# Substitutions in a minibinder against the copper chaperone CopZ

The target, CopZ: MAEVPAQETLSIEGMSCGHCKAAVERWLSAVKGVIEAKVTLNPGQAVVVYDPTQTDREALVKAVEDAGYSVK

The starting binder: SPPPMIDWAKLGPGEPDKVRDQFLAVLDHLDGEAAEELRANLAEAEDLDVDFLEGNLDEIQAIAEENDPEIARQVHQMQGLFMIWKWLVRQ

Here is the predicted structure of the unmutated complex.
Amino acid sequence: MAEVPAQETLSIEGMSCGHCKAAVERWLSAVKGVIEAKVTLNPGQAVVVYDPTQTDREALVKAVEDAGYSVK
Amino acid sequence: SPPPMIDWAKLGPGEPDKVRDQFLAVLDHLDGEAAEELRANLAEAEDLDVDFLEGNLDEIQAIAEENDPEIARQVHQMQGLFMIWKWLVRQ
């Protein structure tokens, strides 16, 4: 039985193009427990839907930082 | 000011018309030819499957990002809620 996912919004600096958007979405989607991520450039944000028993905001922030961007 | 959000946490998988109505409410606050075309397409749609609704929300996001940053933030929140609703539909 699956539980209802959680949602998190990350404010991201340094994204300037659609290439950056796709890369951040890919990095976030690779985190274990992430179901789906959508990124916008204006404003620079990611919304992430995830299984809170497998991951948390700190892991999502690390993934964005590992991709080369800052989270506020 | 942006339109009020409905309570998506209480939305069941059999209620795609309420999702469409929320999208239309947001579009009423956006101007331009792209918004008018999208509003007409969405209002006239007979089949409200998840893929159709997702494509429309992505277009709404793009329009909002170009026109109104406060609405763009609201639509981005709707993207998250929509992703949860999509997950429910597919269970």

All structures and binding outcomes below come from computed models of the complex, and none is measured.

## Q91F

If Q91F is made in the starting binder, which serves as the first reference, predicted binding goes down. The binder's terminal Q91 only grazes target A2, yet the mutant cannot be placed reliably on CopZ. So marginal a contact does not explain the loss.

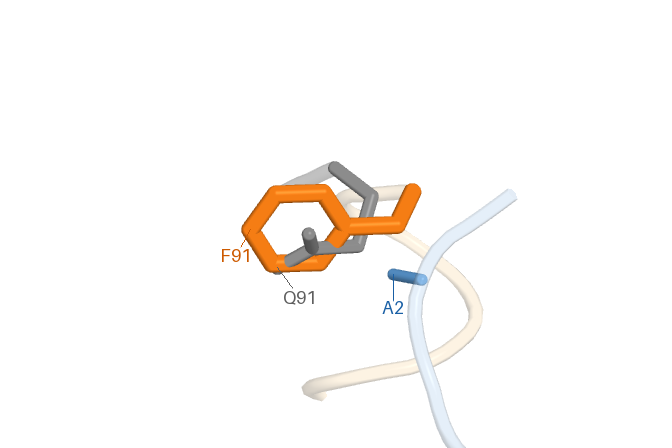
Q91F beside target A2, with the old side chain in gray, the new one in orange and the target in blue. Dashes in these pictures mark polar contacts in a single prediction; the text counts only contacts that most of the models share.

## E65Y+I84F

According to the model, E65Y+I84F likely diminishes binding greatly. In the reference, E65 on binder helix 3 rests against target T40 and N42 and hydrogen-bonds to the N42 backbone, while I84 on helix 4 meets target V49. The mutant has no dependable pose. Either aromatic ring may be too bulky for its site.

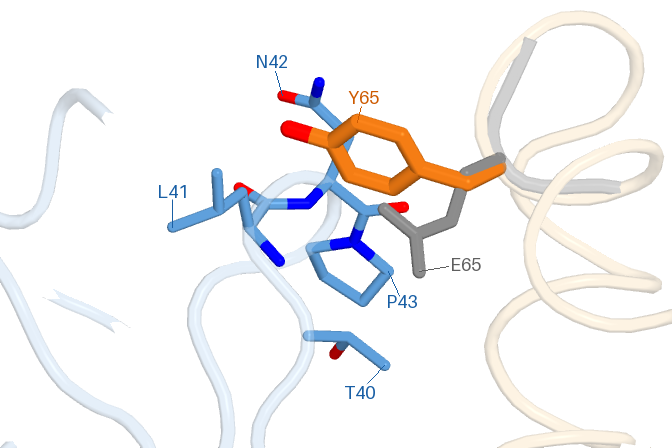
E65Y, overlaid on the reference pose, with target T40, L41, N42 and P43.

## E65K+L81F

For E65K+L81F, the predicted verdict is worse. Binder K65 hydrogen-bonds to target T40 and the L41 backbone instead of N42, and F81 lies against target Q7 where L81 offered a backbone hydrogen bond. Binder Q61 and R73 lose their packing with target T40 and P43, suggesting that this end of the interface loosens.

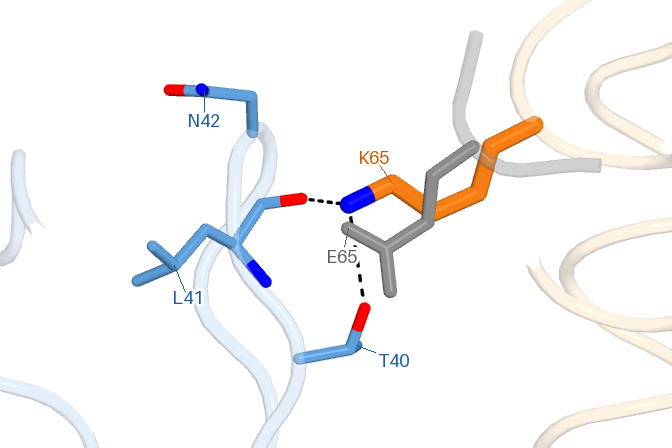
E65K with target T40, L41 and N42.

## Q79H+I84V

In the Q79H+I84V mutant, predicted recognition of CopZ is poorer. Binder H79 settles against target K38, which Q79 only brushed, and V84 touches target P5 as well as V49. However, the salt bridge from binder E54 to K38 disappears, along with some packing elsewhere, and these losses may outweigh the gains.

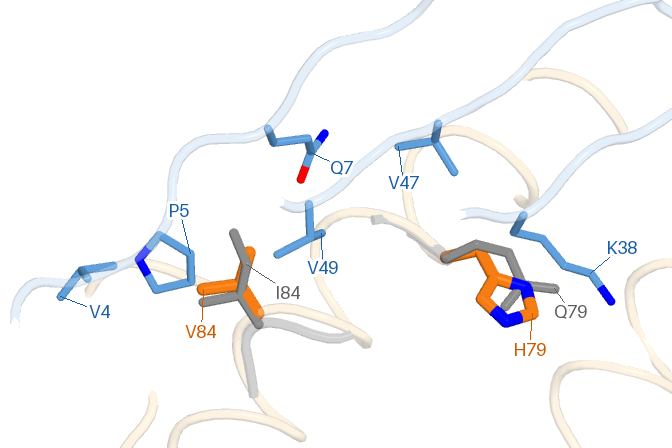
Q79H+I84V with target P5, K38, V47 and V49.

## H76N

With H76N, predicted binding goes up. Like histidine, the asparagine on binder helix 4 hydrogen-bonds to target Q45 and the K38 backbone and lies against T40 and V47, though it no longer reaches A46. Binder Q61 gains a hydrogen bond to the target V39 backbone, E65 a salt bridge with target K21, and P69 contact with target N42. The smaller amide may let the surfaces seat more closely. This mutant becomes the reference.

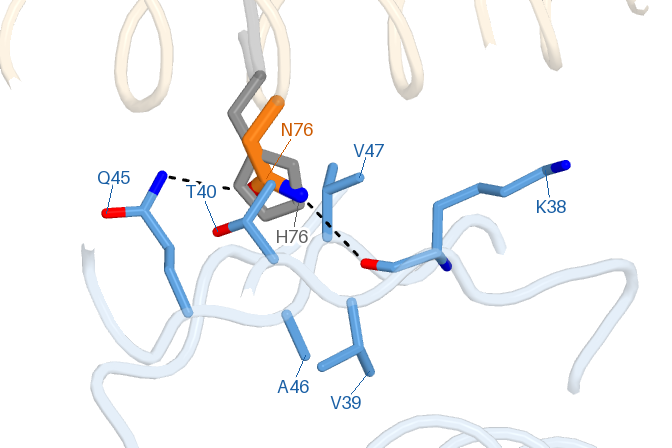
H76N with target K38, T40, Q45, A46 and V47.

## L81S

The model indicates that L81S likely has little effect on binding. Binder L81 scarcely reaches target Q7 in the reference, and S81 hydrogen-bonds to it through the backbone. The leucine side chain therefore seems dispensable, but the reference is kept.

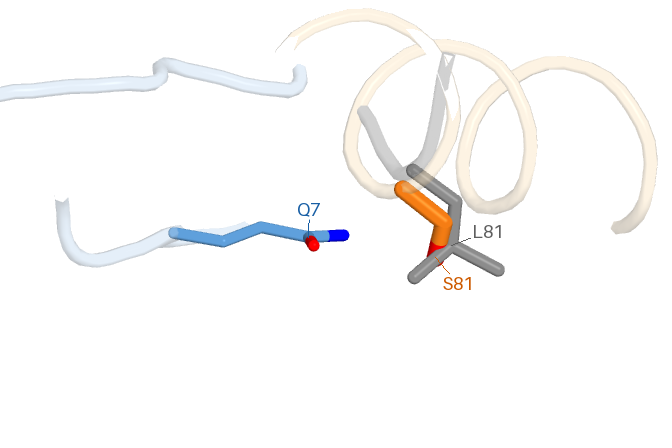
L81S beside target Q7.

## W87N

The computed call on W87N is much worse. Binder W87 spreads its ring across the target's N-terminal residues A2, E3, V4 and P5. A small polar amide probably cannot replace that surface, and the model finds no convincing placement for the mutant.

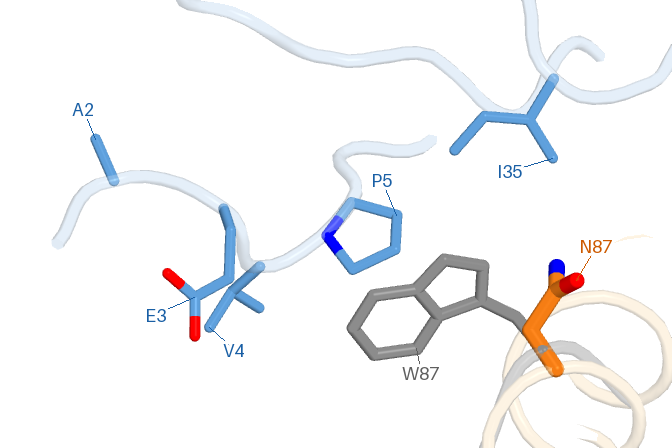
W87N with target A2 to P5 and I35.

## W87Y

In the W87Y mutant, modelled recognition is essentially intact. Binder Y87 gives up target A2, E3 and V4, but keeps P5 and reaches I35. Set beside W87N, this suggests that the site needs a broad ring, which tyrosine also supplies. The reference retains W87.

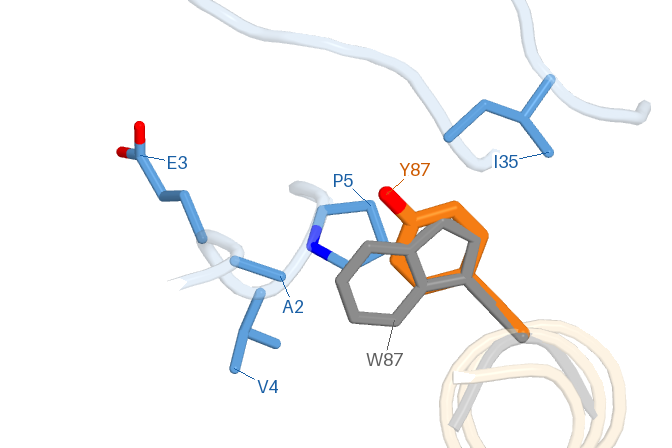
W87Y with target A2 to P5 and I35.

## M83K

Making M83K sends predicted binding down sharply. Binder M83 lies across the target strands at E36, K38, V47 and V49, whereas the mutant yields no trustworthy complex. Lysine presumably brings a charge against the valines and close to K38, a cost that nearby E36 does not repay.

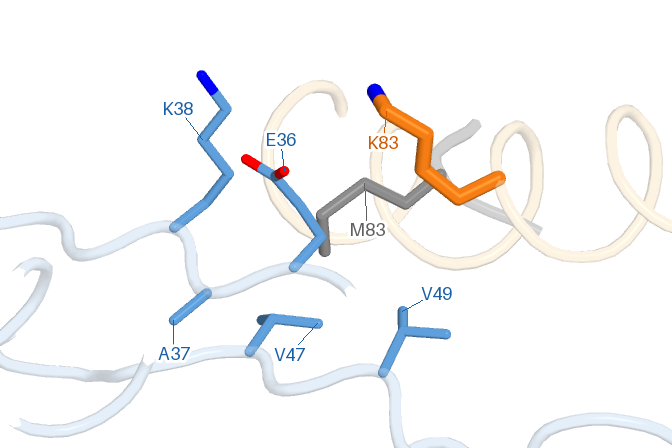
M83K with target E36, K38, V47 and V49.

## N76S+G80L

By the model's account, N76S+G80L likely weakens binding severely. Binder S76 hydrogen-bonds to target T40 and Q45 but loses V47 and the K38 backbone. Binder L80 presses on target Q7 and V47, which glycine hardly touched, while I84 loses target V49. The serine may be too short, or the leucine may wedge the surfaces apart.

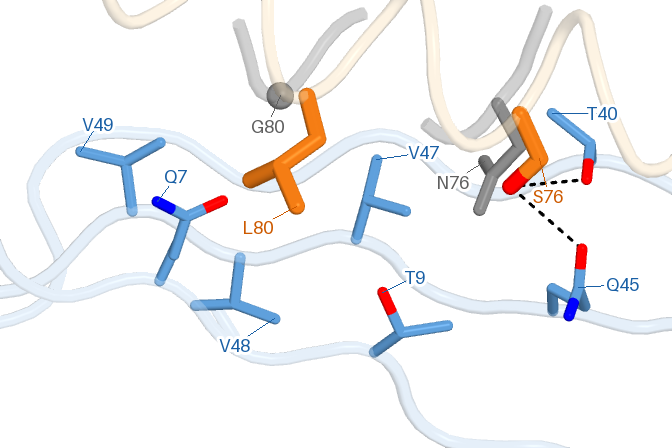
N76S+G80L with target Q7, T40, Q45, V47 and V49.

## P16H+M83I

For P16H+M83I, the predicted verdict is better. Position 16, on binder helix 1, has no persistent target contact before or after. Binder I83 keeps target E36 and V49 while releasing K38 and V47. New hydrogen bonds link binder E65 to target T40, and the Q77 and L81 backbones to target Q7. A compact hydrophobic residue may fit the strands better, although neither substitution is tested alone. Both enter the reference.

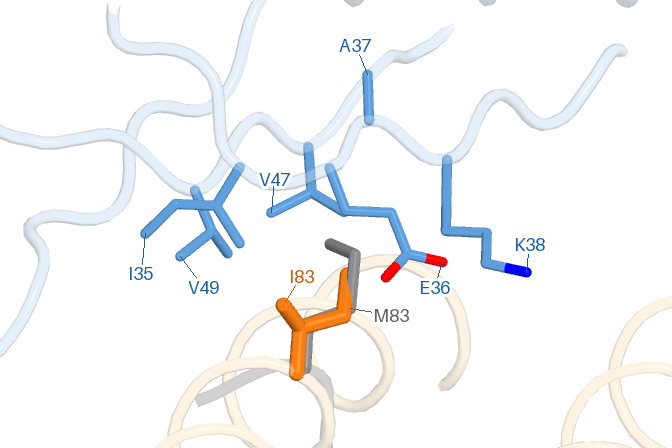
M83I with target E36, K38, V47 and V49.

## E54K+E65R

In the E54K+E65R mutant, predicted recognition is far poorer. In the reference, binder E54 and E65 form salt bridges with target K38 and K21 respectively, although E54 also lies near the like-charged target E36. Reversing both charges plausibly repels those lysines, and no reliable pose emerges.

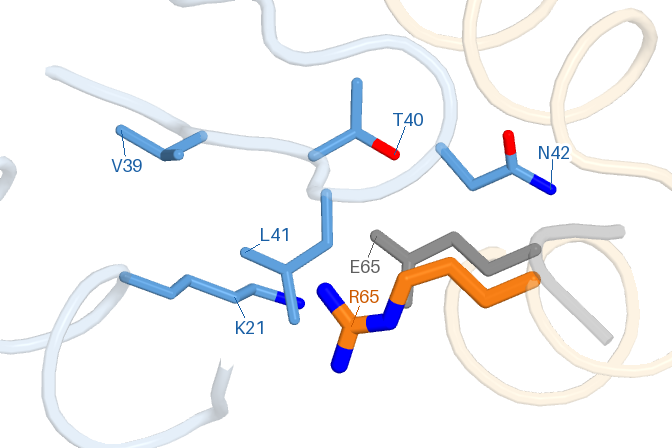
E65R, overlaid on the reference pose, with target K21, T40 and N42.

## E65N+I83T

If E65N+I83T is introduced, expected binding falls. Neutral N65 on the binder loses the salt bridge to target K21 and the hydrogen bond to T40. Binder T83 keeps its packing and hydrogen-bonds to target E36, but binder K86 loses its salt bridge there. The new hydrogen bonding apparently does not make up for the lost charge pairs.

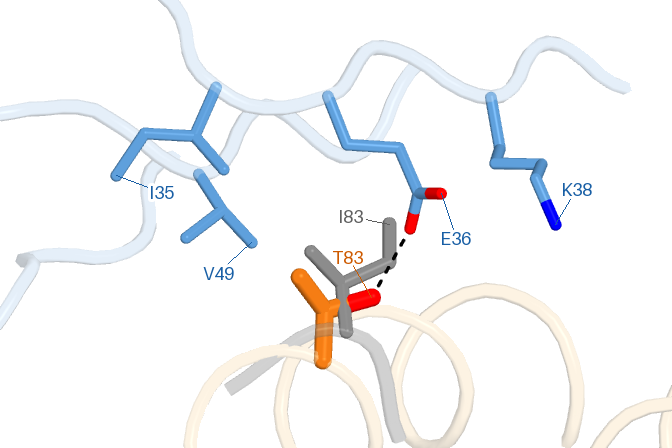
I83T with target I35, E36, K38 and V49.

## R73M

The model suggests that R73M likely leaves binding about the same. At this position on binder helix 4, both residues lean on target P43 and hydrogen-bond through their backbone to target Q45. The aliphatic chain seems to matter more than the charge. R73 stays in the reference.

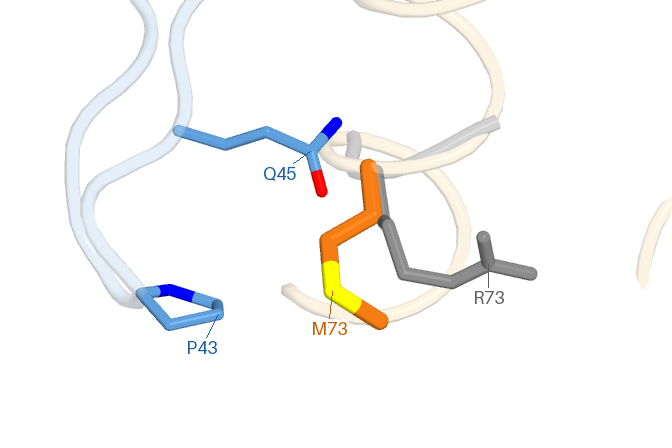
R73M with target P43 and Q45.

## D58L+L81P

The computed call on D58L+L81P is far worse. Leucine removes the salt bridge from binder D58 to target K38, and P81 loses the backbone hydrogen bond to target Q7. Proline may also distort helix 4. Binder Q61 and E65 lose their polar contacts too, and the damage cannot be assigned to either substitution alone.

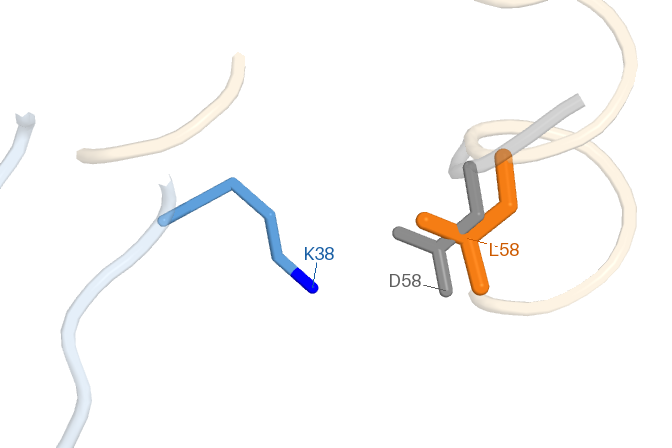
D58L beside target K38.

## Q79Y+G80Q

In the Q79Y+G80Q mutant, modelled recognition is much poorer. Binder Q79 rests on target K38, and G80 sits just off target Q7, V47 and V49. The mutant's placement is uncertain, perhaps because larger side chains find no room between helix and strands.

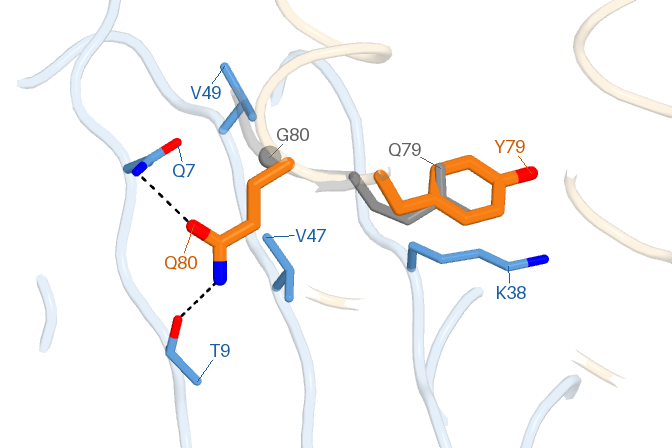
Q79Y+G80Q with target Q7, K38, V47 and V49.

## I83R

With I83R, predicted binding drops steeply. Binder R83 gains a salt bridge with target E36, but it approaches the positive K38 and abandons V49. Binder Q61 and E65 also lose their polar contacts. As with lysine, a long cationic side chain appears ill suited to this partly hydrophobic site.

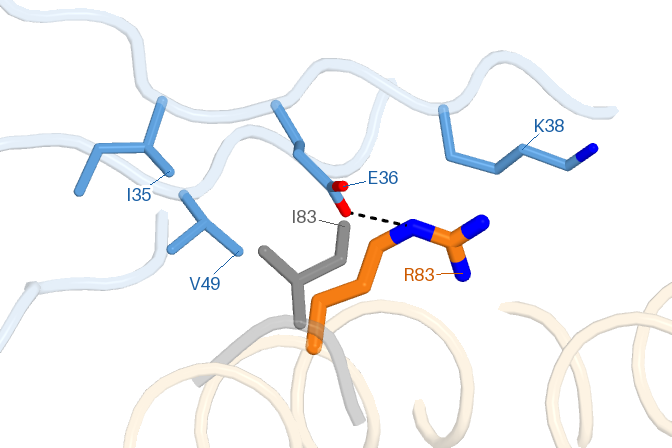
I83R with target I35, E36, K38 and V49.

## Q77E

According to the model, Q77E likely enhances binding. Binder E77 keeps the backbone hydrogen bond to target Q7 but loses the side-chain hydrogen bonds that glutamine made to Q7 and T9. These contacts do not account for the improvement. The substitution is carried forward.

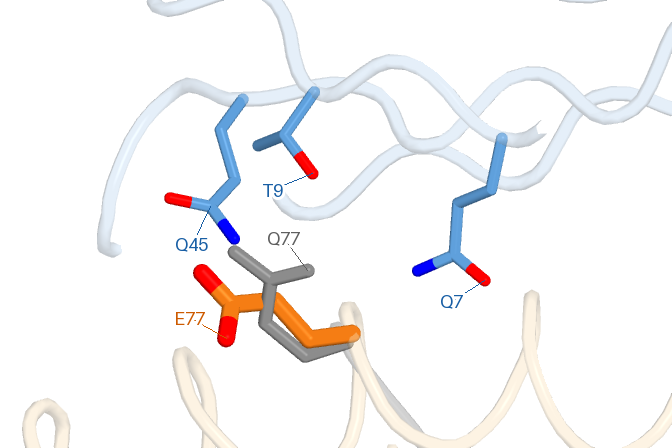
Q77E with target Q7, T9 and Q45.

## P16H+H76N+Q77E+M83I

The best design combines these substitutions. Its complex is modelled with confidence, and it is predicted to bind far better than the starting binder.

Its sequence: SPPPMIDWAKLGPGEHDKVRDQFLAVLDHLDGEAAEELRANLAEAEDLDVDFLEGNLDEIQAIAEENDPEIARQVNEMQGLFIIWKWLVRQ

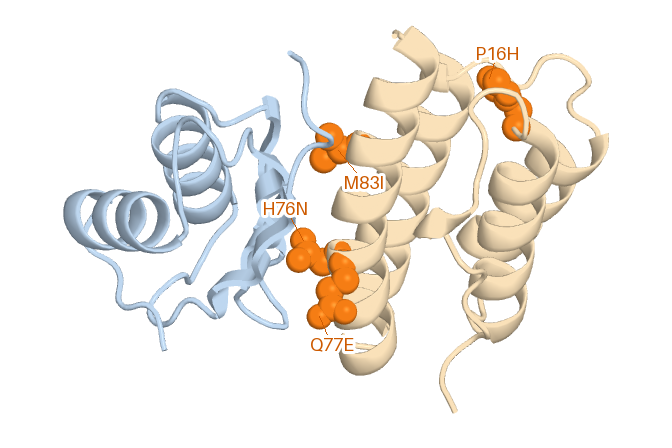
The final complex, with CopZ in pale blue, the binder in pale orange and the side chains that differ from the start as orange spheres.

The predictions favor a binder whose helix 4 lies close along the CopZ strands. Asparagine suits position 76, where it hydrogen-bonds to target Q45 and the strand backbone. Position 83 prefers a hydrophobic residue, isoleucine or methionine, against target V49, with binder I84 alongside. Position 87 calls for an aromatic ring, tryptophan or tyrosine, over target P5. Glutamate is preferred to glutamine at 77, for reasons that remain unclear.

Around this core, the favored design pairs binder D58 with target K38, E65 with target K21, and K86 with target E36, although no single substitution isolates these pairs. Binder position 73 tolerates methionine, and 81 tolerates serine.

The predictions disfavor a positive charge at binder position 83, a small amide at 87 and phenylalanine at 91. On the weaker evidence of paired substitutions, they also argue against replacing the acidic residues of helix 3, adding bulk at 79 and 80, and placing proline within helix 4.